How can a small protein cover a surface where oily side chains lie among glutamates and amides? It must shield the former from water while leaving the latter with polar partners. That is the problem posed by this largely helical site on the NTP pyrophosphohydrolase MazG-like domain-containing protein from Proteinivoraceae.

Target sequence: MKIAQLQEGIKILMEEKGFANGKDKFMVKVVLLHTEVSELADAIKKGREEDFGQELADIIIRLLNMPLMFPEWGDIWKETTFESIPEVRFQDPWEAMMNLHKEISLLRGVQTDKVGIFKIFAMVKGLSSIMQINLYAECINKMEVNWGRPFRYGTVDEKK

Starting minibinder, 64 residues in three helices: MTRREQILDLGEKVREAFSNIENGEDLIEALKLLHELKQIADKGTEEEKQLAKDIVKETLYENN

In silico complex, binder last:
Amino acid sequence: MKIAQLQEGIKILMEEKGFANGKDKFMVKVVLLHTEVSELADAIKKGREEDFGQELADIIIRLLNMPLMFPEWGDIWKETTFESIPEVRFQDPWEAMMNLHKEISLLRGVQTDKVGIFKIFAMVKGLSSIMQINLYAECINKMEVNWGRPFRYGTVDEKK
Amino acid sequence: MTRREQILDLGEKVREAFSNIENGEDLIEALKLLHELKQIADKGTEEEKQLAKDIVKETLYENN
């Protein structure tokens, strides 16, 4: 799947839910990316393996939502596919999450941020590989849950 | 149609939808079909639930 298609799907889903998309929300979105990484860290620390997939997916969905604030950036993904994004190699999940926090902290709400956004994506792919999580499948599952209805297949609820 | 037949029919539509995504609207249609499959399976027997799980696994987890 192309990342542009995934991002466009996220845009449609967010519009159906009435979420705000403006530059005045940029710093909030950056802080919330840090929060998602920290929530993954808490799940790992507590051994809540059932939560790993959805926490990783939440990082990607928030990451892909950020460029939607800046329509003047255009299509930053072009023909990039989910599969074509490299996996950044880390020794363990804690190293990966420290590097994620570092890269997130460098985002400034400018078009050159596309480099950092690609790096963060590649780091999350590397982290998901360490954790033996199919990131693509978890992103699709999370988007299906967000589409509008809690799925009773497990205990997942759309907005707790 | 039986619930098993509904699951198999929706499962085929789900596979086709995920194979033919060209834009965000196609992705949203694929998600709707996936949601419908999960809703029908949620009402089913354990065998029917497992059938839907296998379809989801093949579509999302095993297609590289």

All structures and effects below come from a structural model, so they are plausible predictions that no experiment has checked. Residues belong to the binder unless assigned to the target, and the parent is the best design so far.

## Variant 1

On helix 2, L31 rests against target M143 and E144, and L34 against target E144, while Q39 and D42 make no lasting contact. What does L31N/L34R/Q39S/D42A do?

Predicted binding is greatly reduced, and no reliable complex emerges. Making two interface leucines polar probably costs hydrophobic packing, though the four mutations cannot be separated.

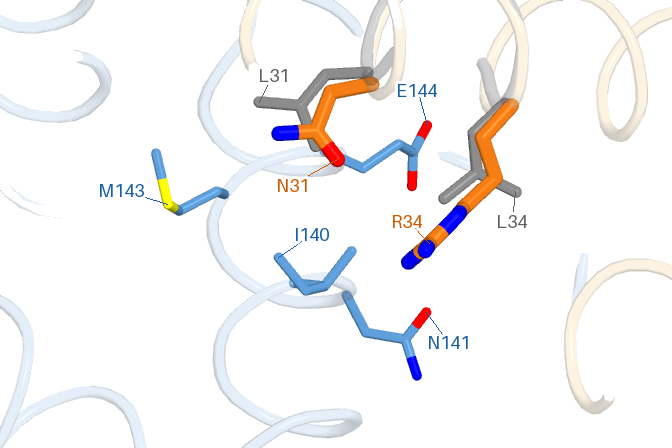
L31N/L34R overlaid on the parent's pose near target M143 and E144, with old side chains gray, new ones orange and target residues blue. Here and below, any dashes link polar atoms that lie close in one sampled model; the text follows the consensus of the predictions, so the two can differ.

## Variant 2

K38, also on helix 2, forms a salt bridge with target E144 and a hydrogen bond with target N141. What if it changes along with L31, in L31D/K38Q?

This variant is a far poorer predicted binder, with no dependable placement. It plausibly brings a negative charge toward target E144 while removing a compensating positive one.

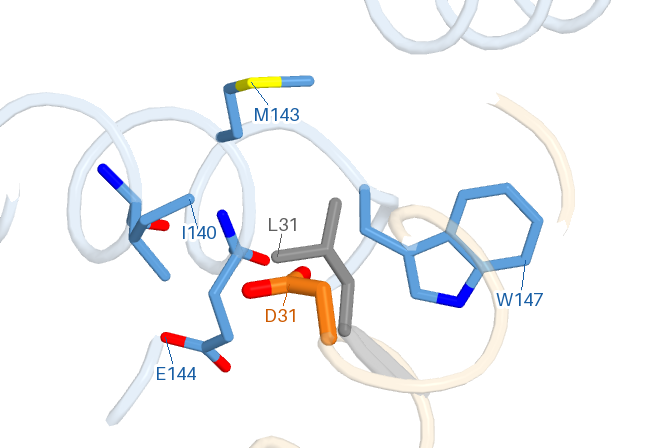
L31D overlaid on the parent's pose near target M143 and E144.

## Variant 3

Loop residue N23 grazes target Q5 and E8, and L31 lies against target M143 and E144. How does N23S/L31I fare?

It is predicted to bind better and becomes the parent. I31 keeps both contacts and adds target W147, while S23 only brushes target Q5. Isoleucine's branching may fit this hydrophobic patch better, although serine could contribute.

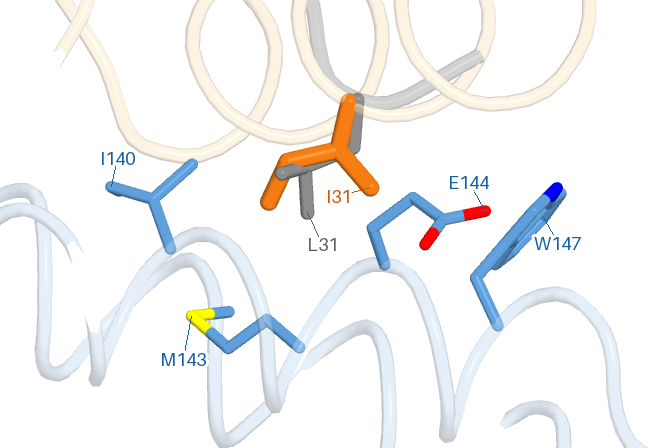
L31I among target I140, M143, E144 and W147.

## Variant 4

Neither K57 nor E62, on helix 3, steadily touches the target. Does K57H/E62I matter?

The pair is predicted to be strongly deleterious, leaving the binding arrangement uncertain. Direct contacts do not explain this.

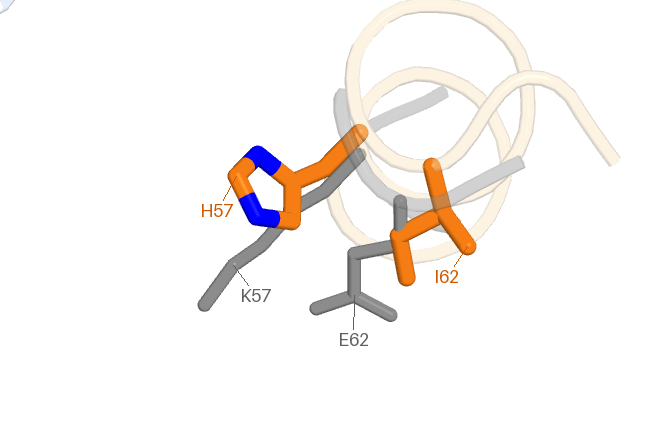
K57H/E62I overlaid on the parent's pose, with no target residue close enough to draw.

## Variant 5

F18 on helix 1 and L60 on helix 3 both touch target I140. E25 sits by target E8 and I12, and K32 against target W147. What follows from F18W/E25K/K32M/L60P?

Predicted binding is sharply reduced, without a trustworthy complex. Proline may distort helix 3 and tryptophan may crowd the interface, but neither is tested alone.

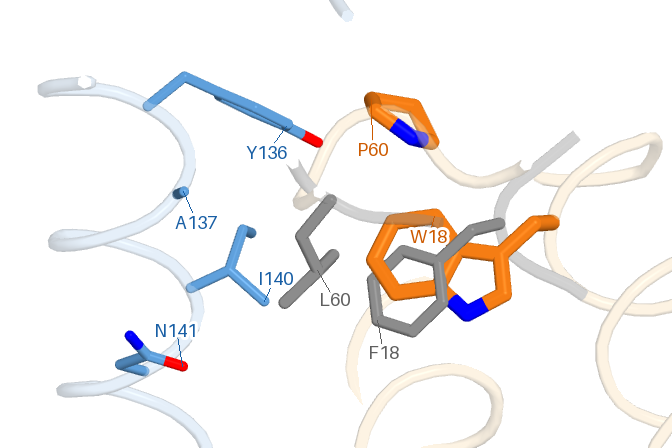
L60P and F18W near target A137 and I140.

## Variant 6

E22 makes a backbone hydrogen bond with target Q5, I28 nestles against target G9, I12, L13 and W147, and H35 and K38 engage target E144. What about E22M/I28Q/H35R/K38I?

These mutations are expected to reduce affinity greatly, and the model cannot place the binder reliably. Likely liabilities are an amide in a hydrophobic patch and the missing lysine salt bridge.

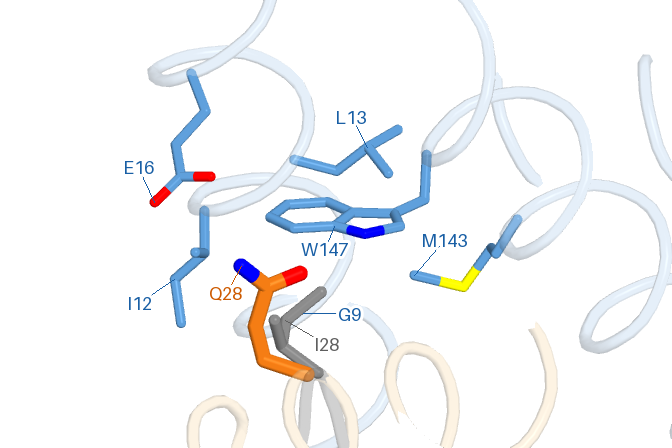
I28Q overlaid on the parent's pose near target G9, I12, L13 and W147.

## Variant 7

Loop residue I21 leans on target M1, whereas E47 on helix 3 has no steady target partner. What does I21V/E47A change?

Predicted binding is essentially unchanged, so the parent stays. V21 still reaches target M1, suggesting that isoleucine's extra carbon is dispensable.

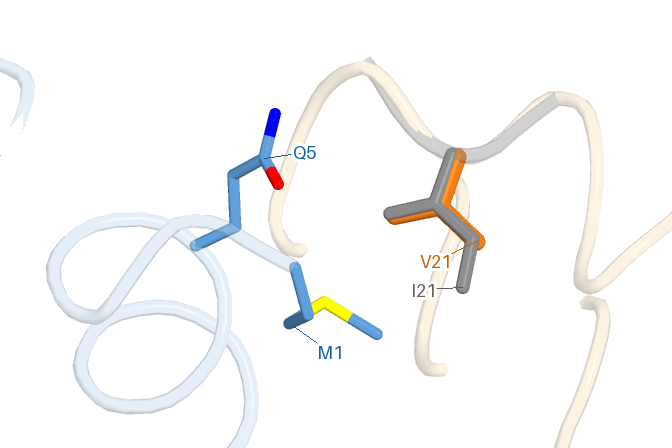
I21V beside target M1 and Q5.

## Variant 8

I21 and E22 meet target M1 and Q5 respectively, and L27 touches target M1, L6 and M143. Y61 lies on target N134 and A137 and hydrogen-bonds to target E138 and N141. How does I21N/E22S/L27F/Y61L compare?

It is predicted to bind much worse, with no convincing orientation. Leucine cannot supply tyrosine's side-chain hydrogen bonds, and F27 may be too bulky.

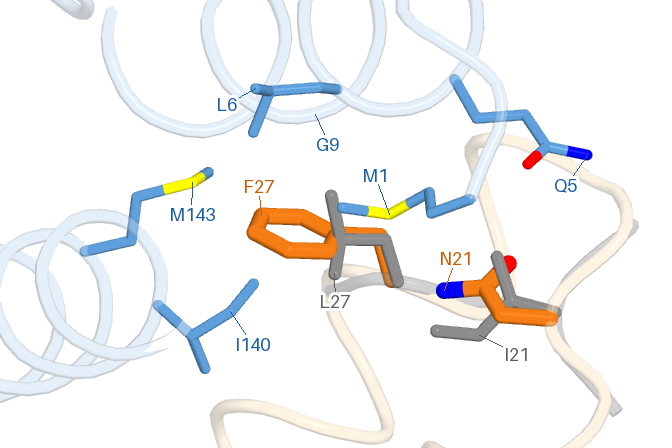
L27F and I21N overlaid on the parent's pose near target M1, L6 and M143.

## Variant 9

L60 covers target A137 and I140, next to the hydrogen bonds of Y61. E22 bonds to target Q5, and K32 touches target W147. What results from E22K/K32Y/L60A/Y61D?

The result is a much poorer predicted binder. K22 and Y32 preserve their positions' contacts, but A60 trades target I140 for Y136, and D61 merely grazes target N134. The helix 3 losses probably dominate, despite new contacts from I31 to target I140 and N63 to target Y136.

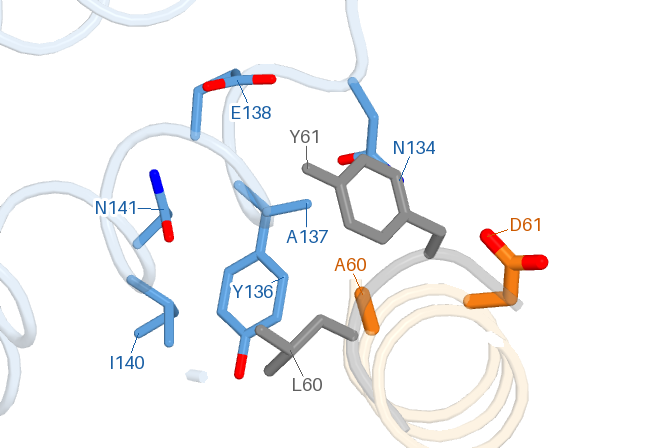
L60A/Y61D near target N134, A137, E138, I140 and N141.

## Variant 10

E25 on helix 2 touches target I12 near the similarly charged target E8, and I21 contacts target M1. Binder E16 and D42 have no steady target partners. What does E16D/I21V/E25K/D42S do?

Predicted binding is improved, and all four mutations pass into the new parent. V21 and K25 touch the target only lightly, while D16 and S42 still lack steady contacts. L27 loses target M143 and I31 loses target W147. Relief of repulsion from target E8 is therefore a likelier explanation than packing, though E25K is not isolated and also appeared in variant 5, where other mutations may have overwhelmed it.

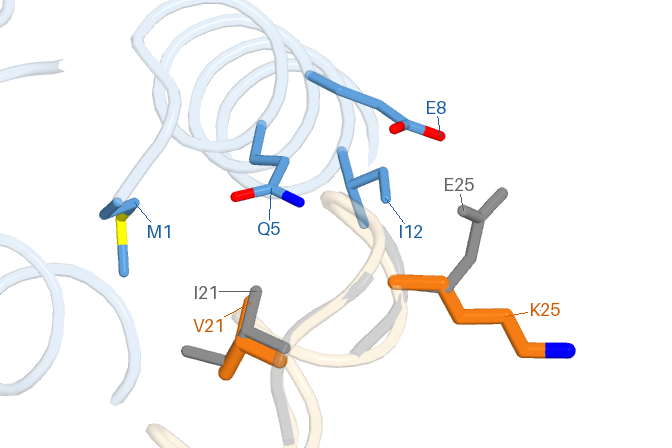
I21V/E25K near target M1, Q5, E8 and I12.

## Variant 11

I31, L34 and H35 gather around target E144, with H35 providing a hydrogen bond, and L60 meets target A137 and I140. How does I31F/L34K/H35R/L60Y fare?

The combination is predicted to be highly deleterious and yields no reliable structure for the complex. Larger side chains may keep the helices from seating closely.

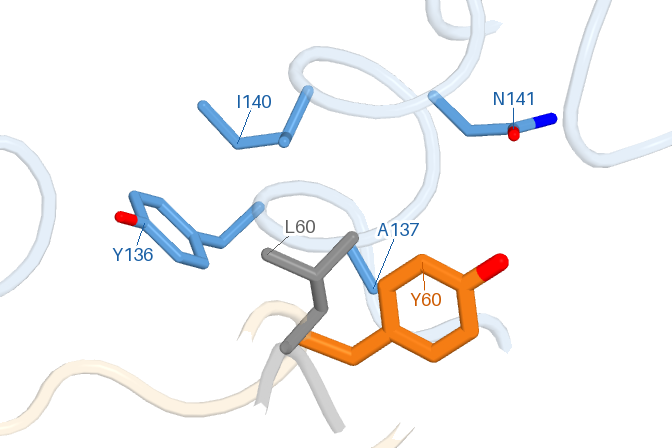
L60Y beside target Y136, A137, I140 and N141.

## Variant 12

G24, at the start of helix 2, makes a backbone hydrogen bond with target E8, while L60 spans target A137 and I140. What is the effect of G24L/L60I?

Predicted binding is greatly reduced. L24 contacts target A4, Q5 and E8, but the hydrogen bond disappears. I60 keeps only target I140, and Y61 stops packing against target N134. Either added bulk at 24 or altered branching at 60 could be responsible.

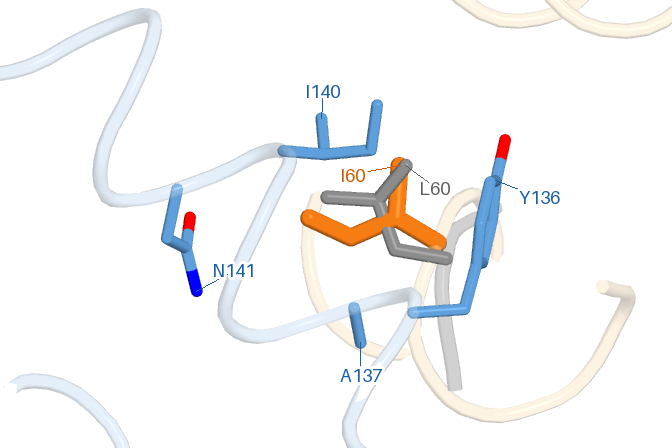
L60I near target A137 and I140.

## Variant 13

V21 brushes target M1 and Q5, L27 touches target M1 and L6, K38 pairs with target E144, and L60 meets target I140. What about V21E/L27A/K38E/L60F?

This variant is predicted to bind far worse, and its placement is uncertain. E38 probably repels target E144, and alanine may leave a gap at 27.

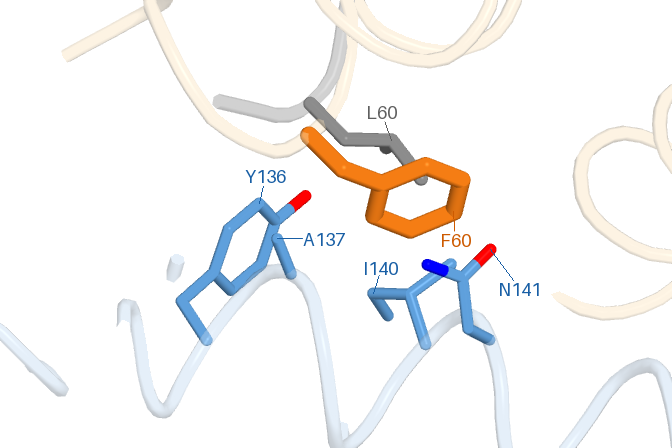
L60F overlaid on the parent's pose near target A137 and I140.

## Variant 14

E22 has its backbone bond to target Q5, and K38 links target N141 and E144. How does E22L/K38Q compare?

It is expected to reduce affinity substantially, with no well-defined complex. A backbone bond need not depend on the side chain, so losing the lysine's charge seems the likelier cause. Every variant altering K38 fares badly, although none alters it alone.

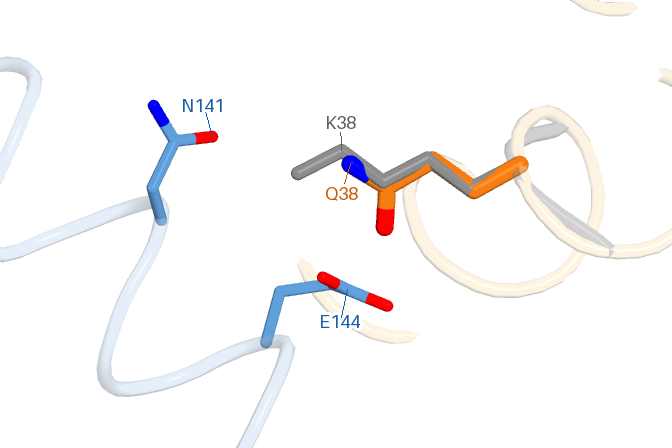
K38Q overlaid on the parent's pose beside target N141 and E144.

## Variant 15

S23 skims target Q5 and E8, and L60 rests on target A137 and I140. What happens with S23P/L60F?

This is a far poorer predicted binder. F60 retains both contacts, P23 grazes target Q5, and I31 gains target I140 and W147. However, hydrogen bonds vanish between G24 and target E8, and between Y61 and target N134 and N141. Extra packing apparently fails to compensate.

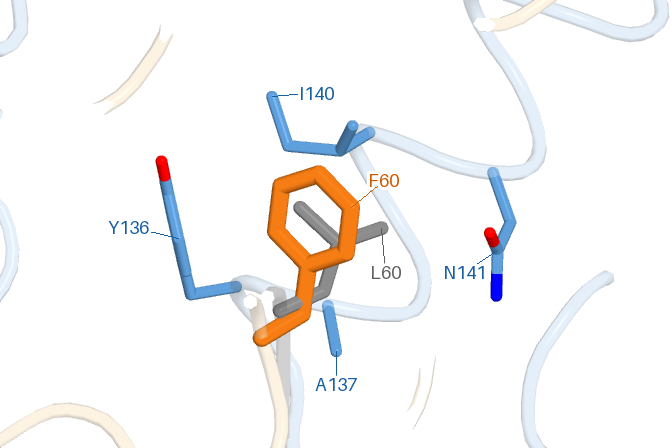
L60F among target Y136, A137, I140 and N141.

## Variant 16

G24 bonds to target E8, I28 touches target G9, I12 and W147, and Y61 bonds to target N134, E138 and N141. N63 has no steady contact. What does G24H/I28W/Y61I/N63L do?

Predicted binding is severely reduced, and no credible arrangement emerges. Rings at 24 and 28 may crowd the target helix, while isoleucine lacks tyrosine's hydroxyl.

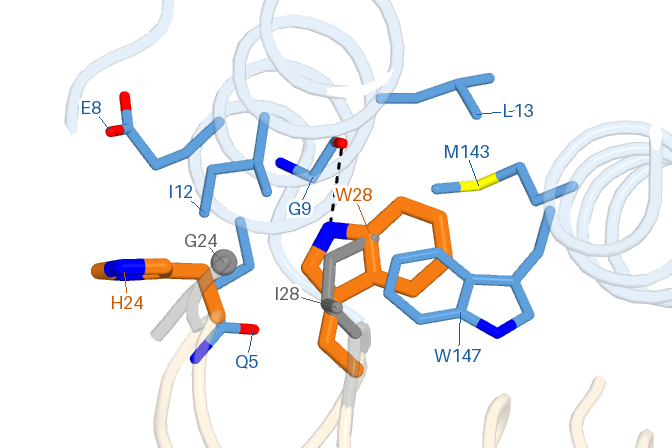
I28W and G24H near target E8, G9, I12 and W147.

## What the target favors

The best design carries E16D/I21V/N23S/E25K/L31I/D42S, from variants 3 and 10, and is predicted to bind far better than the start, with a confidently modelled interface.

Final sequence: MTRREQILDLGEKVRDAFSNVESGKDLIEAIKLLHELKQIASKGTEEEKQLAKDIVKETLYENN

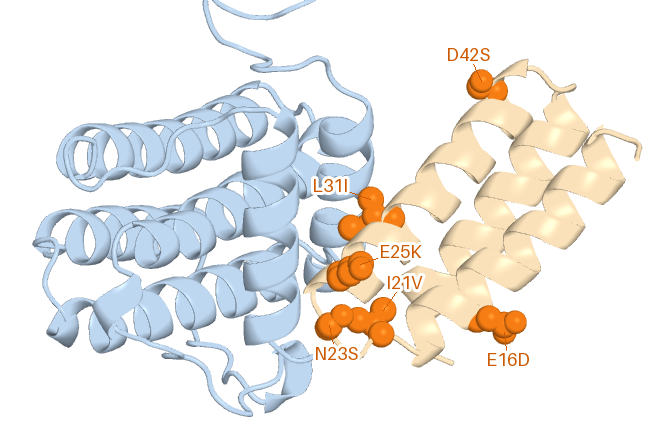
The final complex, with the target pale blue, the binder pale orange and side chains that differ from the start as orange spheres.

The predictions favor medium-sized aliphatic side chains at the interface: L27 against target M1 and L6, I28 against target G9, I12 and W147, I31 against target M143 and E144, and L60 against target A137 and I140. F18, K32 and L34 add packing on target I140, W147 and E144 respectively.

They also favor matched polar partners: H35 and a positive K38 for target E144, tyrosine at 61 for target E138 and N141, and backbone bonds at E22 and G24 for target Q5 and E8. Position 21 tolerates isoleucine or valine.

Because mutations always come in groups, individual preferences remain inferences. The predictions nevertheless argue against acids near target E8 or E144, polar or bulky replacements for the central aliphatic residues, and packing gained at the expense of hydrogen bonds.